Mutating a minibinder against an FHA domain

The binder covered a patch of strands and loops on an FHA domain-containing protein from the Terrabacteria group. This surface offered exposed backbone for strand pairing, hydrophobic side chains, and both acidic and basic residues. All structures and outcomes described here were computed, and none was measured.

Target sequence: MAVRHGAPTGEEVPLLGQRLVVGRFDPETGPVDVDLSASADAAHISRQHGELSREADGRWVVRDLGSTNGVFVKAGADPAFGPRITAPRPLSNGDEVAFGNARFIFKTE

Starting binder, 91 residues: SPAARLALLYPLLARYGMSPRQIAVALAQMPPDEARRLRRIYRRLERAVERMDDGGGEEEAERLLEELRSIHLAAAARMGVPRLERRRGDQ

Folding the sequences together gives this model.
Amino acid sequence: MAVRHGAPTGEEVPLLGQRLVVGRFDPETGPVDVDLSASADAAHISRQHGELSREADGRWVVRDLGSTNGVFVKAGADPAFGPRITAPRPLSNGDEVAFGNARFIFKTE
Amino acid sequence: SPAARLALLYPLLARYGMSPRQIAVALAQMPPDEARRLRRIYRRLERAVERMDDGGGEEEAERLLEELRSIHLAAAARMGVPRLERRRGDQ
């Protein structure tokens, strides 16, 4: 079953909660908080790909949850994405985050 | 059944950036009047989506999904939470 689309879909995802899993739905692992199953990028997204979480000091960080294709960050001032992250990476307004090849801008404003 | 209804609605909600956990957080933070209104919109969405198997309901479902997204974005703004904005494919 499909809904015909003339309207914006998935362009802006609020981060409601303290820890949000990014990935794609699978019957074995269940729903995630930011689900990329319907996107063109779904083939490159792990079921539990990454995590966005709010730390005790109020900062948000992104983590790779053992994804096949990695999580990447481009600081707003940088010309390109850095290497696959291997540790929690703090995010600032305007940073870009990629889950595999699915790219987002992290916004606080 | 509740499970069948979630399976029906989940892909549409997910495309609009709404997950079961995020929905629960939003509802917990709303005044009772707003929460009741939001629940009614979700029930209307469910009925509209059920009609899609019979060749109807798509336009109402789209309107309801847009309304839900607007309510969730407004709730997120009131709570001061950040957001992810999908990058356009040519950048």

At the start, binder residues 82 to 87 ran along the target, hydrogen bonding to the backbone of its E11, V13, L15, R103, I105 and K107. The binder's first two helices lay against the target's loop around D33, and its second and fourth helices met target L16. Each variant was compared with the current lead, initially the starting binder. Mutations always refer to the binder.

A14Y + Q22H + R83W came out far behind in the prediction. Y14 in the first helix added a hydrogen bond to the backbone of target D35, and H22 in the second traded packing on target L20 for contact with P14. On the strand, W83 still lay against target E12 and K107 but gave up arginine's salt bridge to E12. Binder E85 also lost its salt bridge to target K107. The lost charge pairs may have mattered, though no single mutation could be blamed.

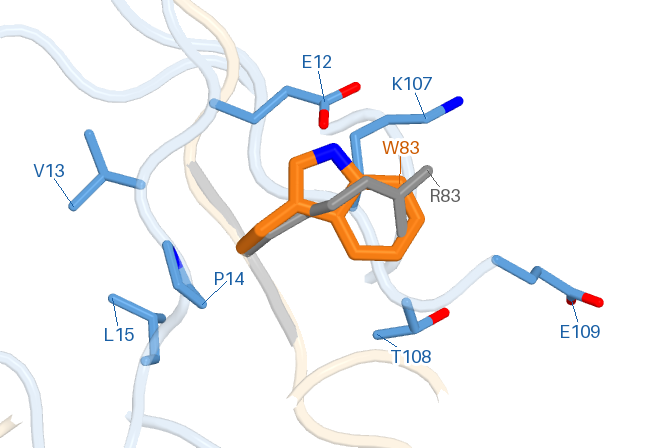
R83W beside target E12, K107, T108 and E109, with the old side chain gray, the new one orange and target residues blue. Throughout, dashed lines are the polar contacts of just the one model drawn; some don't hold up in repeat predictions, and the text doesn't count them.

S19T + E58A + E62L left the modelled interface about as good as before. In the loop after the first helix, T19 hydrogen bonded to the backbone of target D33, where serine had engaged the side chain. The two glutamates in the fourth helix had only grazed the target's N-terminal stretch, and their replacements made no lasting contact.

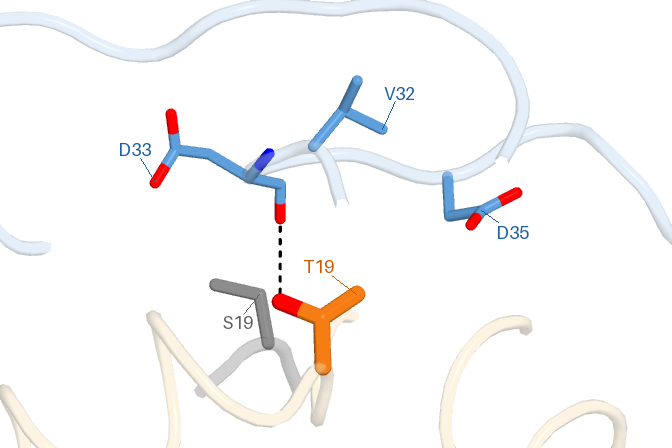
S19T with target V32, D33 and D35.

E62L alone also finished level in the prediction. Its fleeting contact with target residues 3 to 6 disappeared and was apparently dispensable.

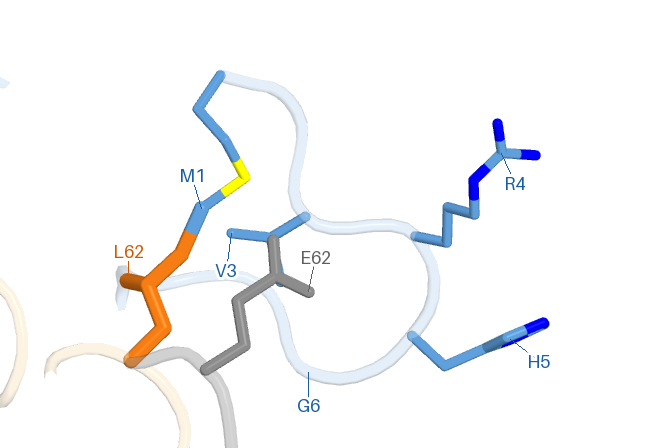
E62L with target M1, V3, R4, H5 and G6.

With V25M + M79I + L84R, the modelled interface deteriorated severely, and the binder could not be placed reliably. V25 and M79 had rested on target L16, while L84 on the strand had sat among target L15, L52, F104 and F106. Burying a charge in that hydrophobic pocket is the likeliest cause, although L84R was not tested alone.

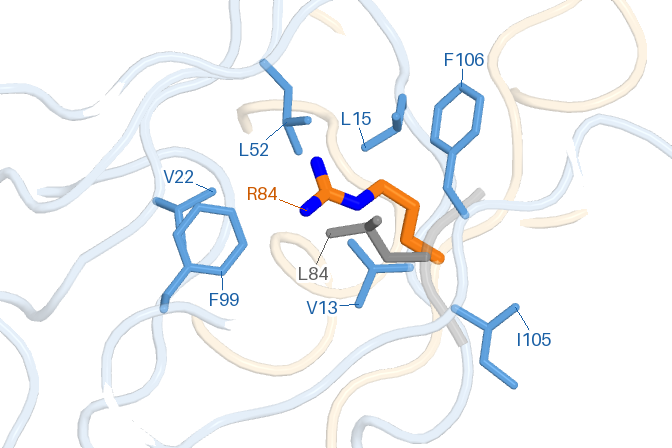
L84R, with the variant laid onto the earlier design's pose, near target L15, L52, F99 and F106.

L8R came out ahead in the prediction and became the current lead. Neither leucine nor arginine at this first-helix position held a contact with the target, so any effect was presumably indirect. Nearby, binder S19 gained hydrogen bonds to the backbone of target V32 and D33, and binder R21 settled against target P31, while binder Y10 let go of target D35.

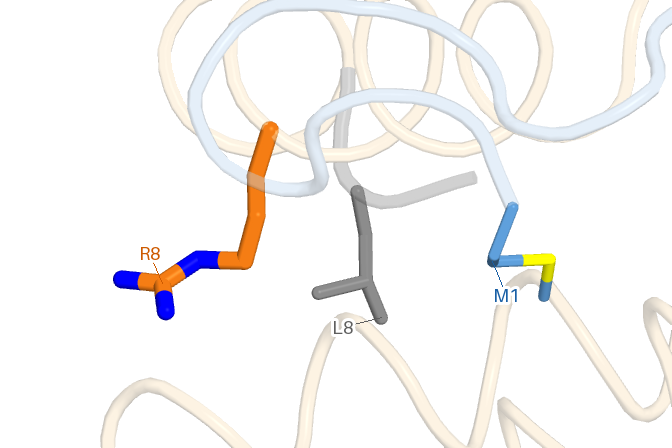
L8R with target M1.

D90S made no real difference to the prediction. Aspartate and serine alike only brushed target R103 from the binder's tail.

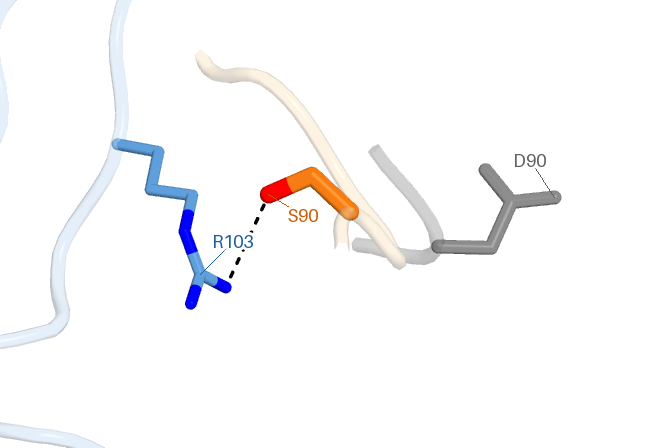
D90S and target R103, with the old binder laid onto the new pose.

E85D drew level with the current lead in the prediction. The shorter acid kept the strand's backbone bond to target I105 and formed a salt bridge with K107, but it still sat near the like-charged E12. Either acid seemed acceptable between these opposite charges.

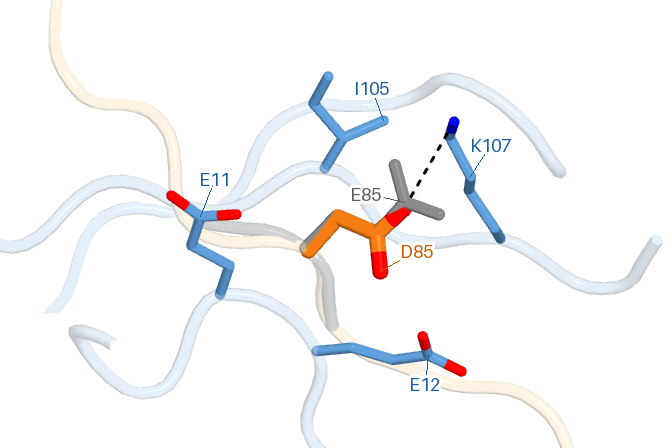
E85D with target E11, E12, I105 and K107.

The modelled interface deteriorated with V25S. Valine in the second helix had covered target L16 and G17, whereas the smaller serine reached only L16. Binder Y10 regained target D35, but binder S19 lost its bond to target V32, and binder P20 and R21 came away from target P31. Serine probably offered too little reach to steady this part of the interface.

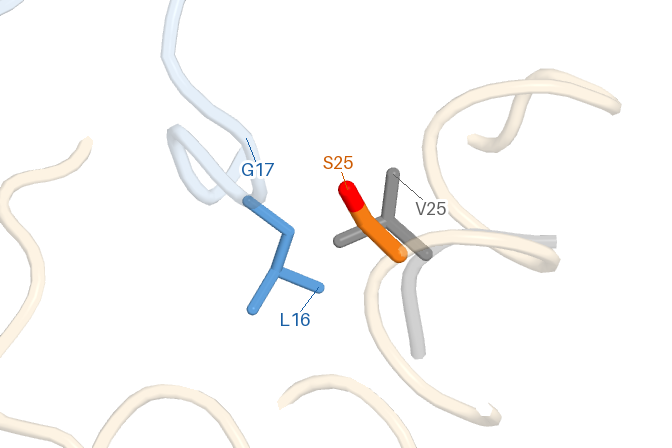
V25S with target L16 and G17.

E66R neither helped nor hurt in the prediction. This fourth-helix position had no stable target contact with either charge, consistent with the reversal having little effect.

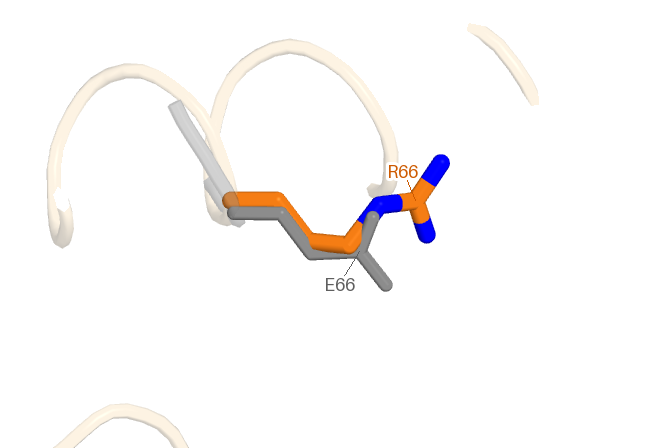
E66R, with no target residue close enough to be drawn.

R15Y fell behind in the prediction. Arginine in the first helix had only skimmed target P8 and A38, and tyrosine packed against T9 instead. Meanwhile binder S19 lost its bonds to the backbone of target V32 and D33, and binder P20 left target P31. As with V25S, binder Y10 returned to target D35, which suggests that this contact was a poor substitute for the hold around S19.

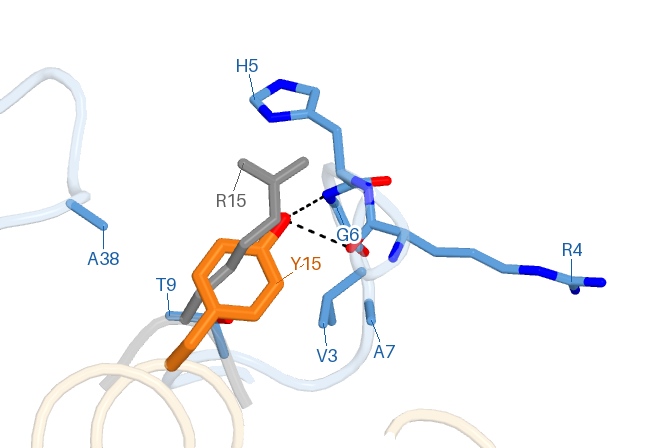
R15Y with target residues 3 to 7, T9 and A38.

P82M brought a large deterioration of the modelled interface, and the pose shifted. Proline, just before the strand, had bonded to the backbone of target L15 and nestled against W60, F106 and T108. Methionine instead bonded to target V13 and packed on L15, L52 and F104, much as binder L84 had done. The strand appears to have slipped out of register, perhaps because the flexible methionine could compete for the leucine's pocket. Contacts with target P31 and V32 were lost too.

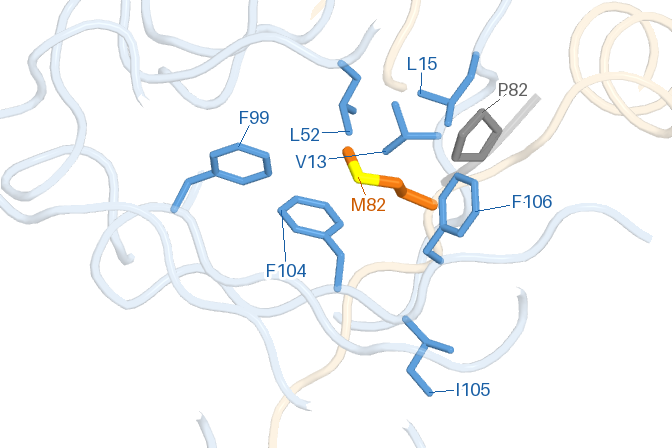
P82M near target V13, L15, L52 and F104, with the old binder laid onto the new pose.

R86K left the prediction essentially unchanged. Lysine kept the strand's backbone bond to target E11 and the packing on F104, but dropped arginine's hydrogen bond to S39 and salt bridge to D41. Those polar side-chain contacts seemed to matter little.

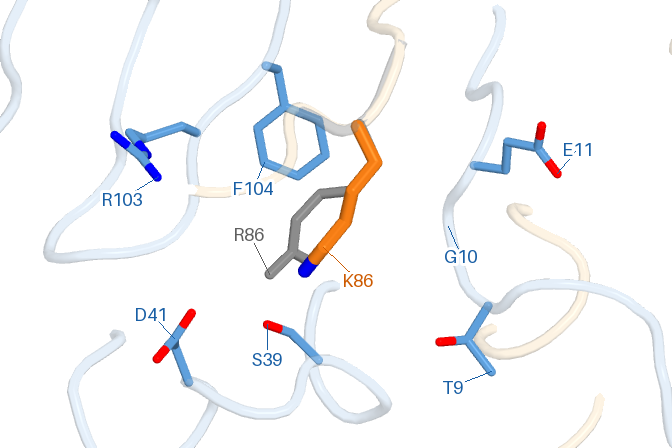
R86K with target E11, S39, D41 and F104.

R83Q came out behind in the prediction. Glutamine preserved the backbone bond to target K107 and still touched E12, but lost the salt bridge to E12, the packing on K107 and a hydrogen bond to the backbone of E109. It apparently supplied nothing in their place.

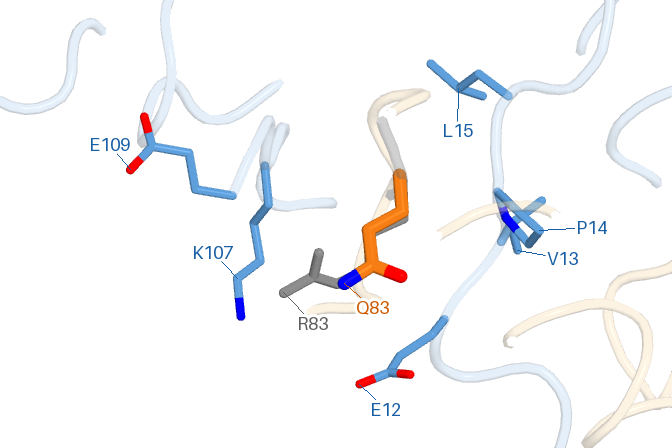
R83Q with target E12, P14, K107 and E109.

Under A7F + Y16R + R83E, the modelled interface deteriorated. In the first helix, F7 reached target P27, and position 16 had no firm contact before or after. E83 placed a negative charge beside target E12, turning an attraction into a likely repulsion. Binder S19 also lost its bonds to the backbone of target V32 and D33, so the setback could not be assigned to position 83 alone.

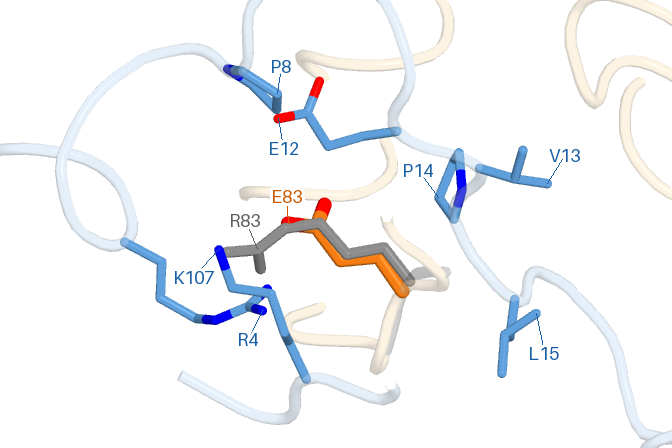
R83E with target E12, P14 and K107.

V25K + E66R + R83V improved the modelled interface, and all three mutations passed into the current lead. K25 kept valine's packing on target L16 while reaching further, to hydrogen bond with the backbone of R19 and form a salt bridge with D33. V83 gave up the salt bridge to target E12 but packed on P14 and K107, and its branched side chain is well suited to a strand. Binder Q22 also gained a hydrogen bond to target D33. R66 made no contact and had been neutral alone, so the gain probably came from K25, V83 or both.

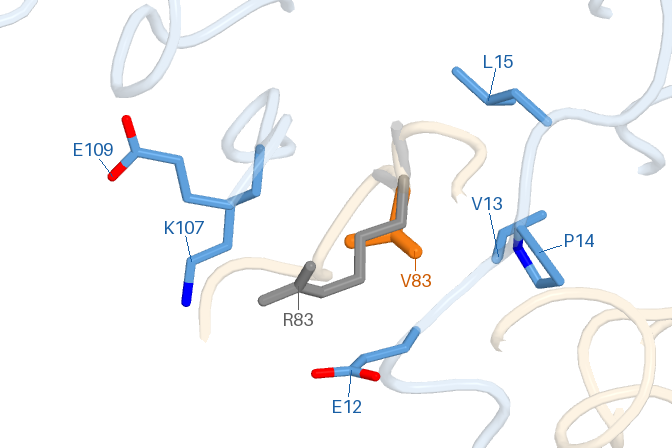
R83V with target E12, P14, K107 and E109.

D53M was a tie in the prediction. The position lay in the third helix, and neither side chain engaged the target.

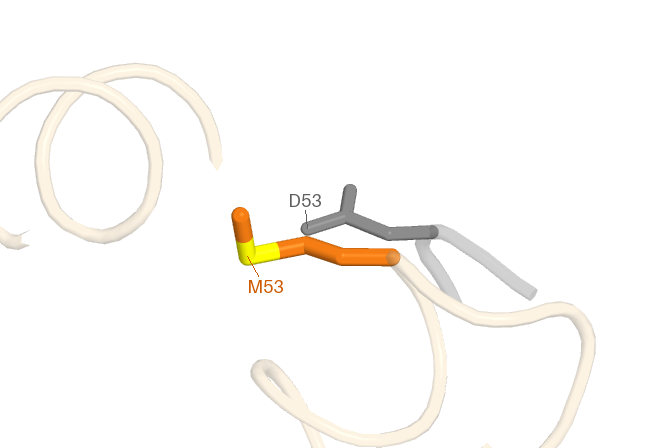
D53M, with no target residue near enough to show.

V83P landed far behind in the prediction. Proline packed on target E12 and K107 in place of P14 and K107, and a backbone bond to K107 remained, so the contacts hardly explain so large a drop. Proline lacks a backbone NH and restricts the chain's shape, which may have strained the strand, especially directly after P82.

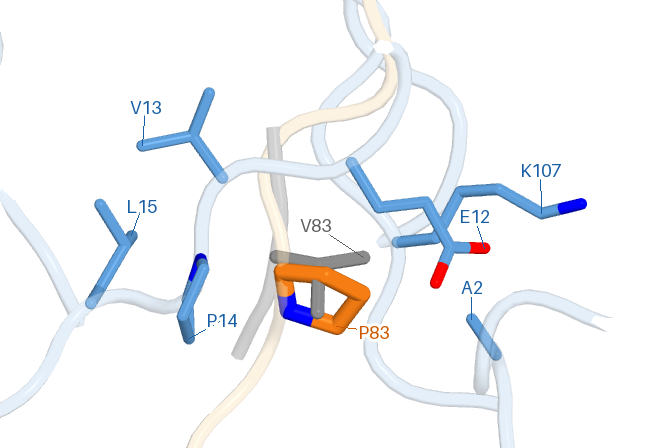
V83P with target E12, V13, P14 and K107.

The modelled interface improved with P11Y, which joined the current lead. Proline in the first helix had scarcely reached target A38, whereas tyrosine lay against both S37 and A38. The ring plausibly covered unused surface, and removing a proline may also have favored the helix. A salt bridge between binder D90 and target R103 was lost without cancelling the gain.

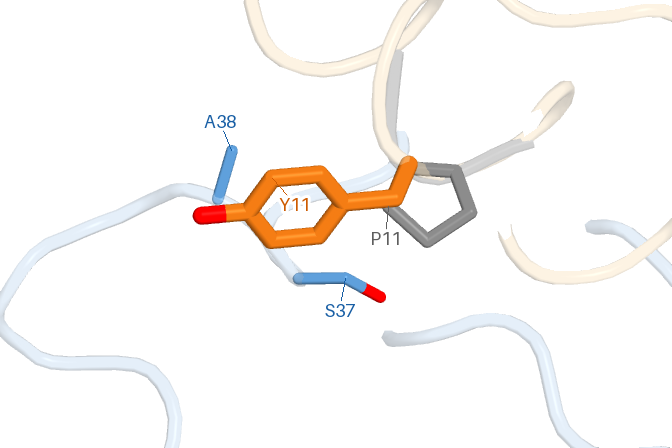
P11Y with target S37 and A38.

Q22R + H72Y + E85L came out far behind in the prediction. R22 formed a salt bridge with target D33, while binder K25 lost both its own bridge to D33 and its bond to the backbone of target R19, as though the two basic residues competed. Y72 in the fourth helix packed on target P14 and L16, which histidine had only grazed. L85 kept the backbone bond to target I105 but gave up the salt bridge to K107. The added packing evidently did not compensate, though the mutations' separate effects remained unknown.

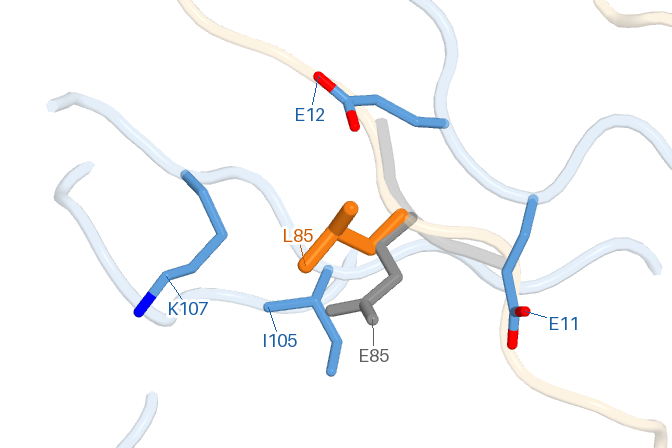
E85L with target E11, E12, I105 and K107.

The best design overall carried L8R + P11Y + V25K + E66R + R83V. It came out far ahead of the starting binder in the prediction, with a confidently modelled interface.

Final binder: SPAARLARLYYLLARYGMSPRQIAKALAQMPPDEARRLRRIYRRLERAVERMDDGGGEEEAERLLRELRSIHLAAAARMGVPVLERRRGDQ

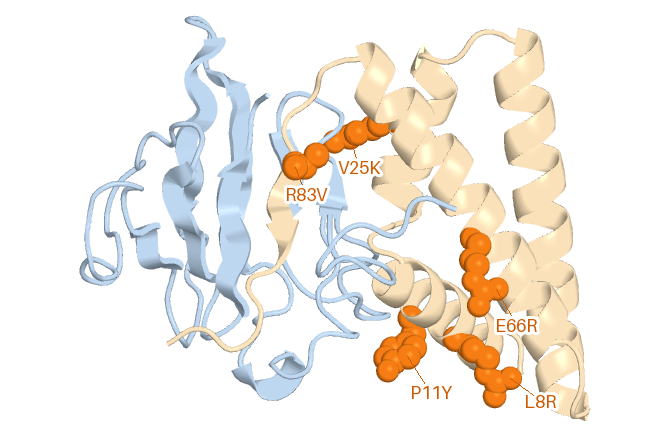
The final complex, with the target pale blue, the binder pale orange and side chains that differ from the start as orange spheres.

Against this target, the predictions favor a binder strand paired in register with the backbone of target E11 to L15 and R103 to K107. They favor proline at binder position 82, against target W60 and F106, and leucine at 84, in the pocket of target L15, L52, F104 and F106. At 83, the best design had valine packed on target P14 and K107, and arginine did better than glutamine. Either acid served at 85, facing target K107, and either arginine or lysine served at 86.

On the helical side, the predictions favor a hold on the target's P31 to D33 loop, with S19 bonding to its backbone and Q22 and K25 engaging D33 while resting on target L16. They also favor tyrosine at binder position 11, over target S37 and A38, and arginine at 8, despite its lack of direct contact. Binder positions 53, 58, 62, 66 and 90 tolerated the changes tried.

The predictions argue against methionine at binder position 82, proline at 83, serine at 25 and tyrosine at 15. Less certainly, because these came in combinations, they discourage a charge at 84, tryptophan or glutamate at 83, leucine at 85 and a second basic residue crowding target D33. New contacts tended not to pay off when the strand pairing or the hold on that loop suffered.